The target is UPF0122 protein Apau_0771, from Synergistaceae.

Target sequence: MEPEKRLEERLRMGRLYDRYGALLTPKQREACDLVLLQDWSLAEAASALGVTRQGIHDLIQRSREHLEEAEAALGFLKERQKLHRALADLVGRHREELPEPFVRELFVLIEPEEGDSADV

Starting nanobody, numbered sequentially along its chain: QVQLVESGGGSVQAGGSLRLSCAASGVISSIAVAGWFRQAPGKQREFVAAISISTGSAYYADSVKGRFTITRDNAKNTMYLQMDSLKPEDTAVYYCNAYDLSLSGSNVQYWGQGTQVTVSS

Predicted starting complex, target first:
């Protein structure tokens, strides 16, 4: 497994969890909070939740499946990325007409998705 | 702002059906996803169903798949939850919920006041 793909998968899992975490069961959210947000080991999370290390691994894997199914059905991350790209394109087409402080302020309000800061 | 108002709750026997409605008003053009959550006494609020406003595609909690159906009527700014084959375990306050599309990445959510559903044995 390539390290870049593991990192991208982890970041996507985090974005999905940020958007769709409320759709998970309480137990799935507890596991995700510890492992994904607080970066606990599987052993630490297992001890805290009173389950086995394999149990935590299974909770995280099922959470990933549910989060991906939710995105496939609801498409919120896809629509947000589409909106962000459309905004960046619009600003680029009108760059000469826009004051630099305005453009800078606009992109401060928009969180970059993948480290693609809009240095426009 | 967005206001959400639930209706259609009530009491029914196990195996029966109810249809909940959630009417939206206010500045609703940026609502991307809407859905239902429920909370039984002494339990945490849990997800029930959600729907994409633009496509009508739906996602369900495992506990309600095959029994509940979420739909939307964009012309009336109303979302529905058809609940069939109701069980006593479905007894809860049901809340409608809507997610606003955010340029900043923040989760902006709106919640209704809730409607009681009671399923008797």
């Amino acid at each position: 497994m390539e390290p870049e793909k593991r990192l991208e998968e982890r970041l996507r899992m985090g974005r999905l969890y940020d958007r769709y975490g409320a759709l998970l069961t309480p137990k799935q959210r507890e596991a995700c909070d510890l492992v994904l947000l607080q970066d606990w080991s599987l052993a630490e999370a297992a001890s805290a939740l009173g389950v086995t290390r394999q149990g935590i691994h299974d909770l995280i894997q099922r959470s990933r499946e549910h989060l991906e199914e939710a995105e496939a059905a609801l498409g919120f991350l896809k629509e947000r990325q589409k909106l962000h790209r459309a905004l960046a394109d619009l600003v680029g087409r009108h760059r000469e007409e826009l004051p630099e402080p305005f453009v800078r302020e606009l992109f401060v309000l928009i969180e970059p998705e993948e480290g693609d800061s809009a240095d426009v | 702002q967005v206001q959400l108002v639930e209706s259609g709750g009530g009491s029914v026997q196990a195996g029966g059906s109810l249809r909940l409605s959630c009417a939206a008003s206010g500045v609703i053009s940026s609502i991307a996803v809407a859905g239902w959550f429920r909370q039984a006494p002494g339990k945490q609020r849990e997800f029930v169903a959600a729907i994409s406003i633009s496509t009508g595609s739906a996602y369900y909690a495992d506990s309600v798949k095959g029994r509940f159906t979420i739909t939307r009527d964009n012309a009336k700014n109303t979302m529905y939850l058809q609940m069939d084959s109701l069980k006593p375990e479905d007894t809860a306050v049901y809340y409608c919920n809507a997610y606003d599309l955010s340029l900043s990445g923040s989760n902006v959510q709106y919640w209704g006041q809730g409607t009681q559903v009671t399923v008797s044995s």

Every structure and outcome here is a computed prediction, and none comes from a laboratory measurement.

Does S52L+Y59Q make the nanobody stick better than the starting design, our first reference? No, predicted binding is far worse. In the reference's CDR2 loop, Ser52 rests on the target's Leu74, while Tyr59 lies across target residues Leu23, Glu69, Ala70 and Leu74 and hydrogen-bonds to His66. The mutant cannot be placed reliably on the target. Glutamine may be a poor stand-in for that broad ring, though leucine could also crowd position 52.

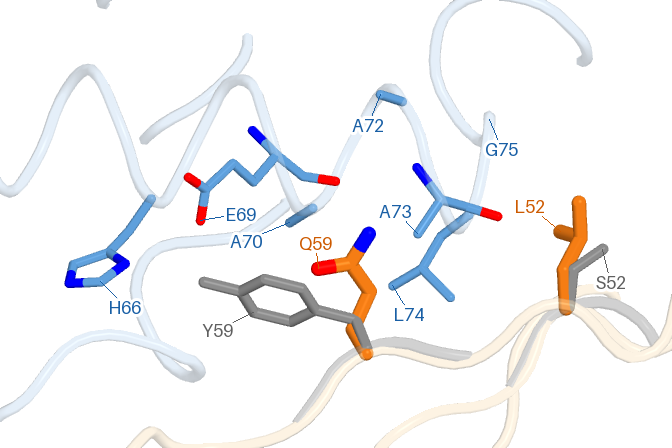
S52L+Y59Q laid onto the earlier pose near target His66 and Leu74, with old side chains gray, new ones orange and target residues blue. Throughout, dashed lines are the polar contacts of just the one model drawn; the text counts only contacts that most of the models share.

Can Y59F+L103H out-bind the reference? No, it is predicted to fall short. Phe59 covers much the same surface as tyrosine but lacks the hydroxyl, and the hydrogen bond to target His66 disappears. In CDR3, Leu103 sits against the target's Leu83, whereas the more polar histidine only grazes target Arg80. Binder residues Ala32 and Val33 also lose touch with target Phe76, so the cost could come from several places.

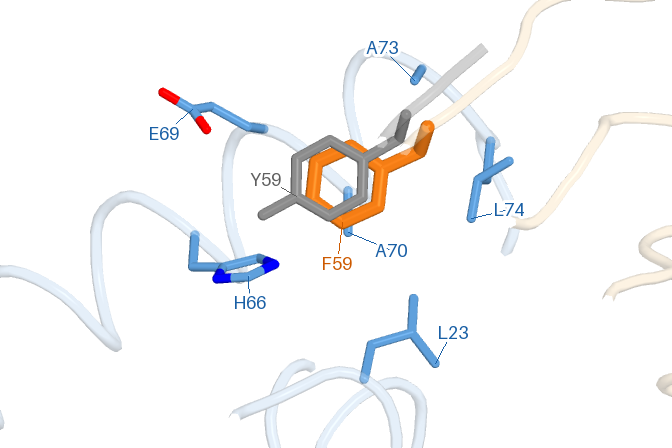
Y59F beside target Leu23, His66, Glu69 and Leu74.

Is binding lower or higher after T55R+D100S? Much lower in the model, which finds no convincing bound arrangement. In the reference, Thr55 in CDR2 only brushes the target's Ala73, and Asp100 in CDR3 only brushes its Phe76. Such faint contacts do not explain so large a loss.

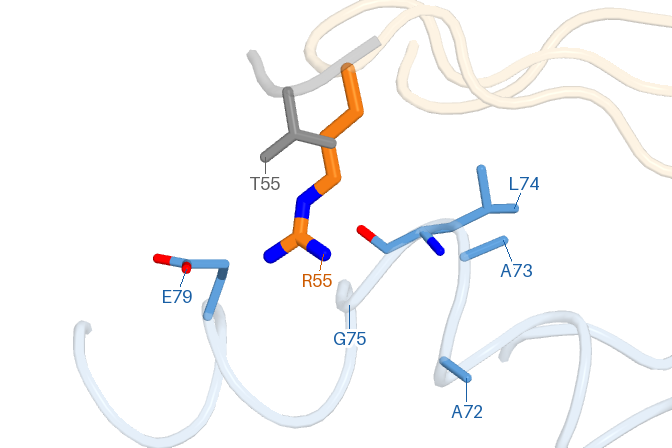
T55R near target Ala73, Leu74 and Glu79.

What is the expected effect of V33L+Y59N? It is expected to diminish binding sharply, with no dependable pose. Val33 in CDR1 normally nestles against the target's Leu74 and Phe76, and a longer leucine may not fit there. Asparagine, meanwhile, is too short and polar to reproduce the packing of the binder's Tyr59. Either substitution could be responsible.

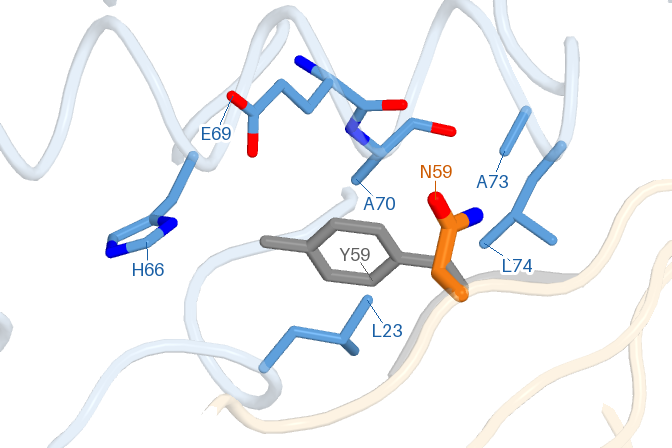
Y59N laid onto the earlier pose near target Leu23, His66 and Leu74.

If we swap in S57Q+Y59E+L101V, does the binder hold on any differently? Yes, it is predicted to lose its hold badly, and its position becomes uncertain. The reference's Ser57 touches target Ala73, and its Leu101 reaches target Phe76, Glu79, Arg80 and Leu83. Valine shortens that reach, while glutamate replaces the Tyr59 ring with a negative charge near the target's Glu69. Both are plausible liabilities, but this mutant cannot separate them from the longer glutamine at 57.

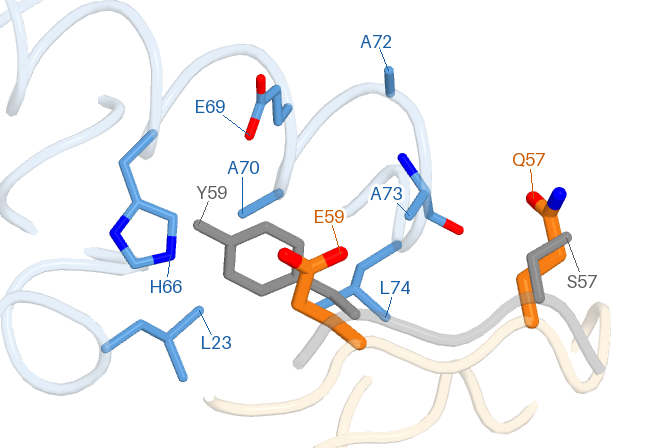
Y59E and S57Q near target His66, Glu69 and Ala73.

Would A50M+N107D make the binder stick better? Yes, it improves predicted binding and becomes the reference. In CDR2, Met50 keeps alanine's contact with target Leu74 and extends to Leu23. In CDR3, Asn107 hydrogen-bonds to the target's Arg19 and the backbone of its Asp18. Aspartate instead forms salt bridges with target Arg19 and Arg80 and leans on Phe76. A negative charge between two arginines is an attractive explanation, although the methionine may contribute.

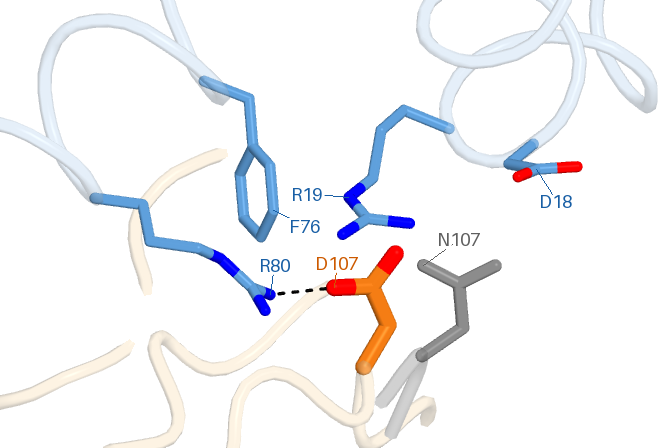
N107D among target Asp18, Arg19, Phe76 and Arg80.

Can V33S+Y59R+S102T beat this new reference? No, it falls far short in the prediction, which yields no trustworthy complex. Serine removes the binder's nonpolar Val33 from beside target Leu74 and Phe76, and arginine puts a flexible, charged chain where Tyr59 packs and hydrogen-bonds to target His66. The binder's Ser102 only skims target Arg80 and His84, so the other two substitutions seem the likelier causes.

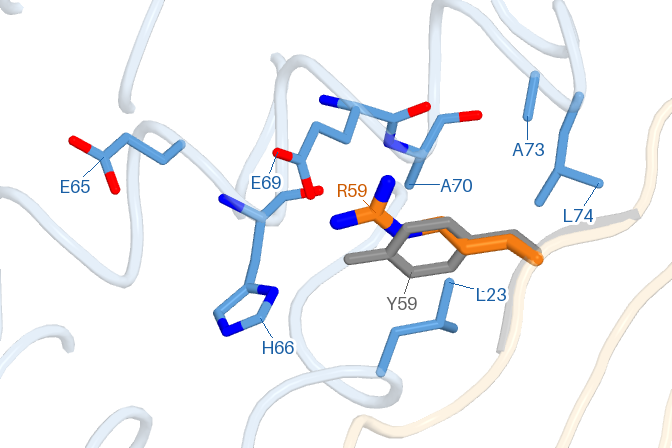
Y59R laid onto the earlier pose near target Leu23, His66 and Glu69.

Does binding go down or up with A32F+D100T? Predicted binding goes up, and both substitutions are carried forward. In CDR1, Ala32 meets only the target's Phe76, but phenylalanine spreads over Gly75, Phe76 and Glu79. Thr100 grazes target Phe76 just as aspartate does. The gain comes even though the binder's Met50, Tyr59 and Asp107 each give up a packing contact. The ring's wider footprint probably helps, though removing the charge at 100 may matter too.

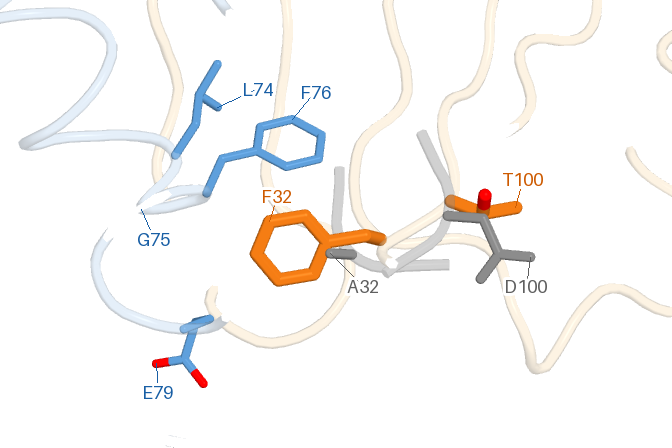
A32F and D100T near target Gly75, Phe76 and Glu79.

What should we expect from Y99M+T100Y? Essentially no effect on predicted binding, so the reference stays. In CDR3, Met99 lies against the target's Phe76 as Tyr99 does, and Tyr100 makes no more than threonine's glancing contact with it. Apparently position 99 does not need a ring, and a large side chain at 100 finds little to hold.

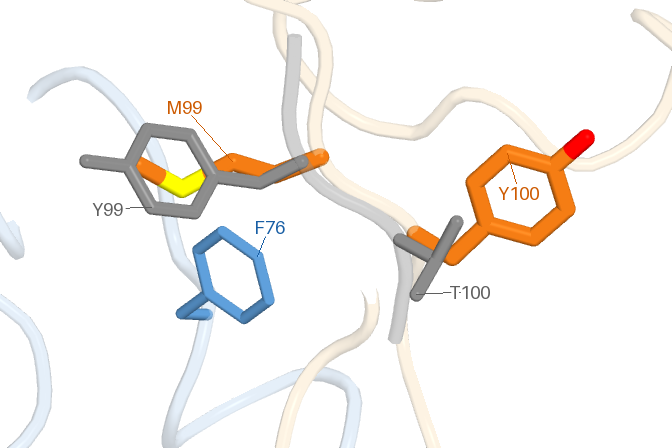
Y99M and T100Y beside target Phe76.

With M50A+S52N+Y99A swapped in, does the grip change? Yes, the binder is predicted to hold on better, and this mutant becomes the reference. Ser52 by now only brushes target Ala73 and Leu74, whereas asparagine's longer amide hydrogen-bonds to the Leu74 backbone. Ala50 still touches target Leu74, and the binder's Tyr59 regains its own contact there. Ala99 trades tyrosine's packing on target Phe76 for light contact with Phe76 and Arg19. The new hydrogen bond may drive the gain, or the two smaller side chains may let the surfaces settle together.

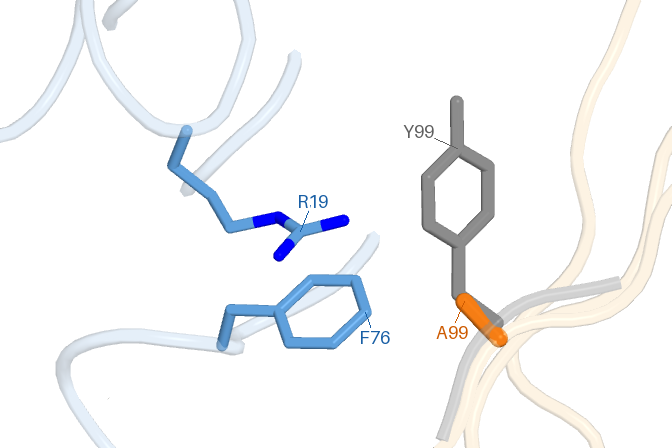
Y99A near target Arg19 and Phe76.

Does L101G+S102Y help the binder stick? No, it makes modelled binding much worse. Leu101 fits against target Phe76, Glu79 and Arg80, while glycine, with no side chain, hardly meets the target. Tyr102 finds target Leu83 but lacks the backbone hydrogen bond that Ser102 makes to Arg80. Next door, the binder's Leu103 loses its backbone bond to target His84 and its contact with Leu87. This suggests that the stretch of CDR3 works as a unit.

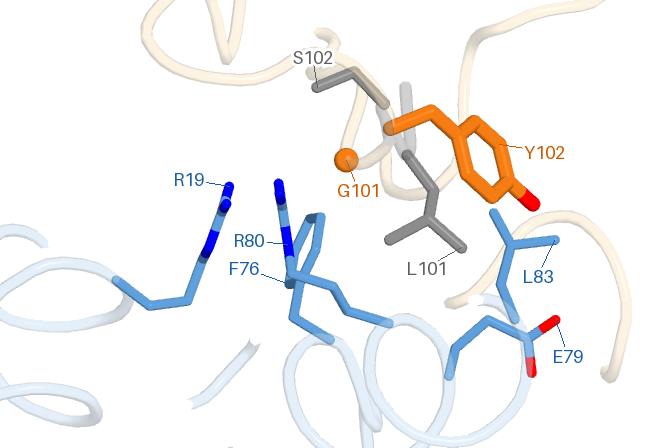
L101G and S102Y near target Phe76, Arg80 and Leu83.

Could F32K+S57R out-bind the reference? No, it is predicted to fall well behind. Lys32 keeps the contact with target Phe76 but gives up the ring's coverage of Gly75 and Glu79. Arg57 still touches target Ala73, though its hydrogen bond goes to the backbone of Ala72, where serine's goes to that of Ala73. In the binder's framework, Gln44 also parts from target Pro26. Long, charged side chains seem a poor match for these largely nonpolar spots, though the blame cannot be divided.

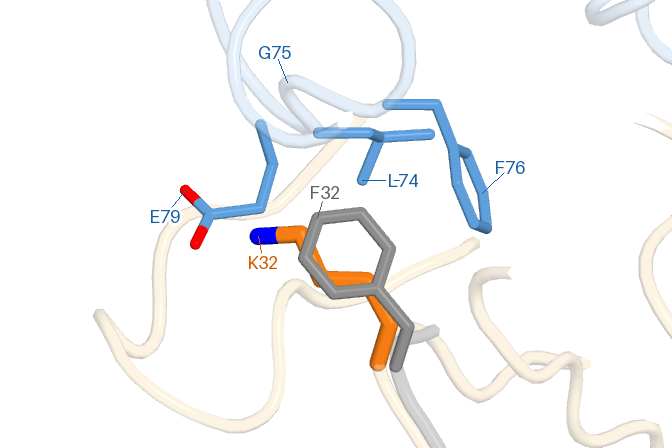
F32K near target Gly75, Phe76 and Glu79.

Is binding weaker or stronger after G105Q+D107I? Far weaker, by prediction. Isoleucine still lies against the target's Arg19 but cannot form aspartate's salt bridges to Arg19 and Arg80, and the Phe76 contact goes too. Gly105 in CDR3 grazes target Arg80, while glutamine finds no lasting partner, and the binder's Leu103 slips off target Leu87. This supports the value of a negative charge at 107, although replacing glycine could also distort the loop.

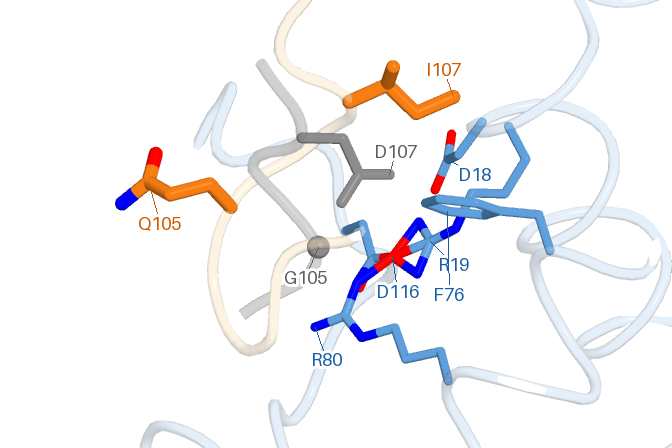
D107I and G105Q near target Arg19, Phe76 and Arg80.

What effect is expected of N52S+L101Y? A large drop in binding is expected. Going back to serine removes Asn52's hydrogen bond to the backbone of target Leu74. Tyr101 keeps leucine's contacts with target Phe76 and Arg80 but exchanges Glu79 for Leu83. Two other hydrogen bonds vanish: binder Ser57 to the target's Ala73 backbone, and the binder's Ser102 backbone to target Arg80. Earlier references manage with Ser52, so the bulky tyrosine may be adding to the damage by shifting CDR3.

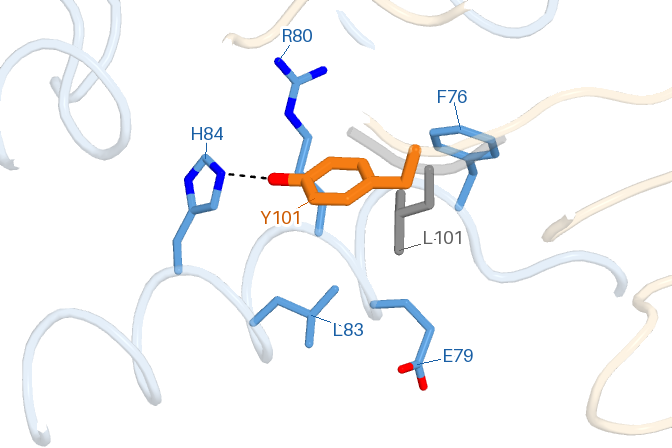
L101Y among target Phe76, Glu79, Arg80 and Leu83.

If we try S57F+Y59S, does the binder hold differently? Yes, its predicted hold weakens. Phe57 touches target Ala73 but loses serine's hydrogen bond to that backbone. Ser59 retains only target Leu74, abandoning tyrosine's packing on Leu23, Glu69 and Ala70 and its hydrogen bonds to His66. A salt bridge appears between the binder's Lys65 and the target's Glu69, but it seems too little to compensate.

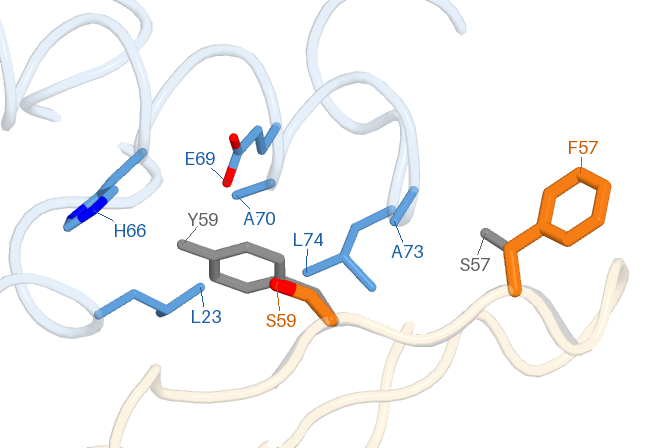
Y59S and S57F near target His66, Glu69, Ala73 and Leu74.

Does F32Y+G105P make the binder stick better? No, computed binding is worse. Tyr32 keeps phenylalanine's packing on target Gly75, Phe76 and Glu79 and adds hydrogen bonds to the backbone of Leu74 and Gly75. Where Gly105 only grazes target Arg80, the backbones of the binder's Pro105 and Ser104 now hydrogen-bond to it. These gains do not explain the loss. Proline may strain the loop, or the hydroxyl may be costly to bury.

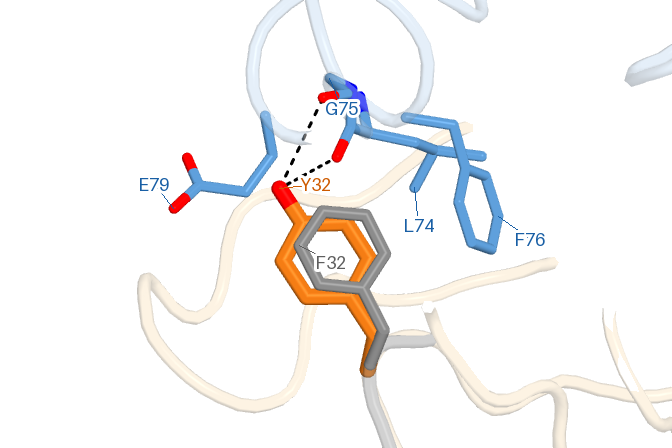
F32Y near target Leu74, Gly75, Phe76 and Glu79.

The best design is therefore the reference produced by M50A+S52N+Y99A. It differs from the start by A32F+S52N+Y99A+D100T+N107D, has a confidently modelled interface and is predicted to bind far better.

Final sequence: QVQLVESGGGSVQAGGSLRLSCAASGVISSIFVAGWFRQAPGKQREFVAAINISTGSAYYADSVKGRFTITRDNAKNTMYLQMDSLKPEDTAVYYCNAATLSLSGSDVQYWGQGTQVTVSS

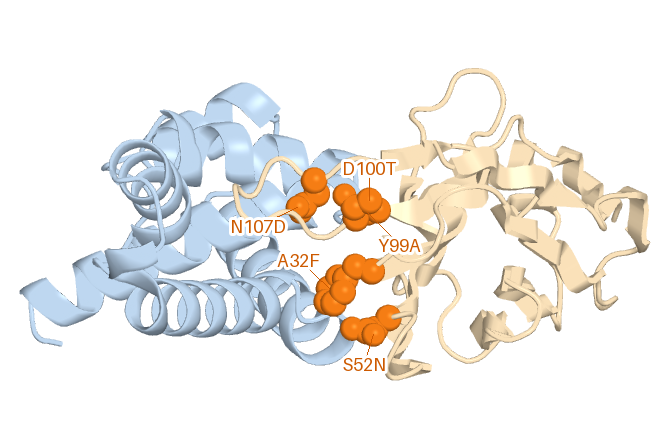
The whole final complex, with the target pale blue, the binder pale orange and side chains that differ from the start as orange spheres.

So what does this target want from a binder? The predictions favor nonpolar cover for its Leu74 and Phe76, supplied by the binder's Phe32, Val33, Ala50 and Leu101. They favor tyrosine at binder position 59, with a ring for target Leu23, Glu69, Ala70 and Leu74 and a hydroxyl for His66, and every mutant that replaces it does worse. Compact polar side chains, Asn52 and Ser57, suit the target's backbone at Leu74 and Ala73. In CDR3, the models favor Asp107 between target Arg19 and Arg80, the Ser102 backbone bonded to Arg80, and Leu103 against target Leu83 and Leu87. Binder positions 50 and 99 can stay small, and bulk at 100 brings no apparent gain.

The predictions argue against losing the tyrosine at 59 or the charge at 107, putting long positive side chains at 32 and 57, resizing Leu101 and replacing Gly105. Because the substitutions always come in groups, each preference is an inference, and extra hydrogen bonds alone do not guarantee better predicted binding.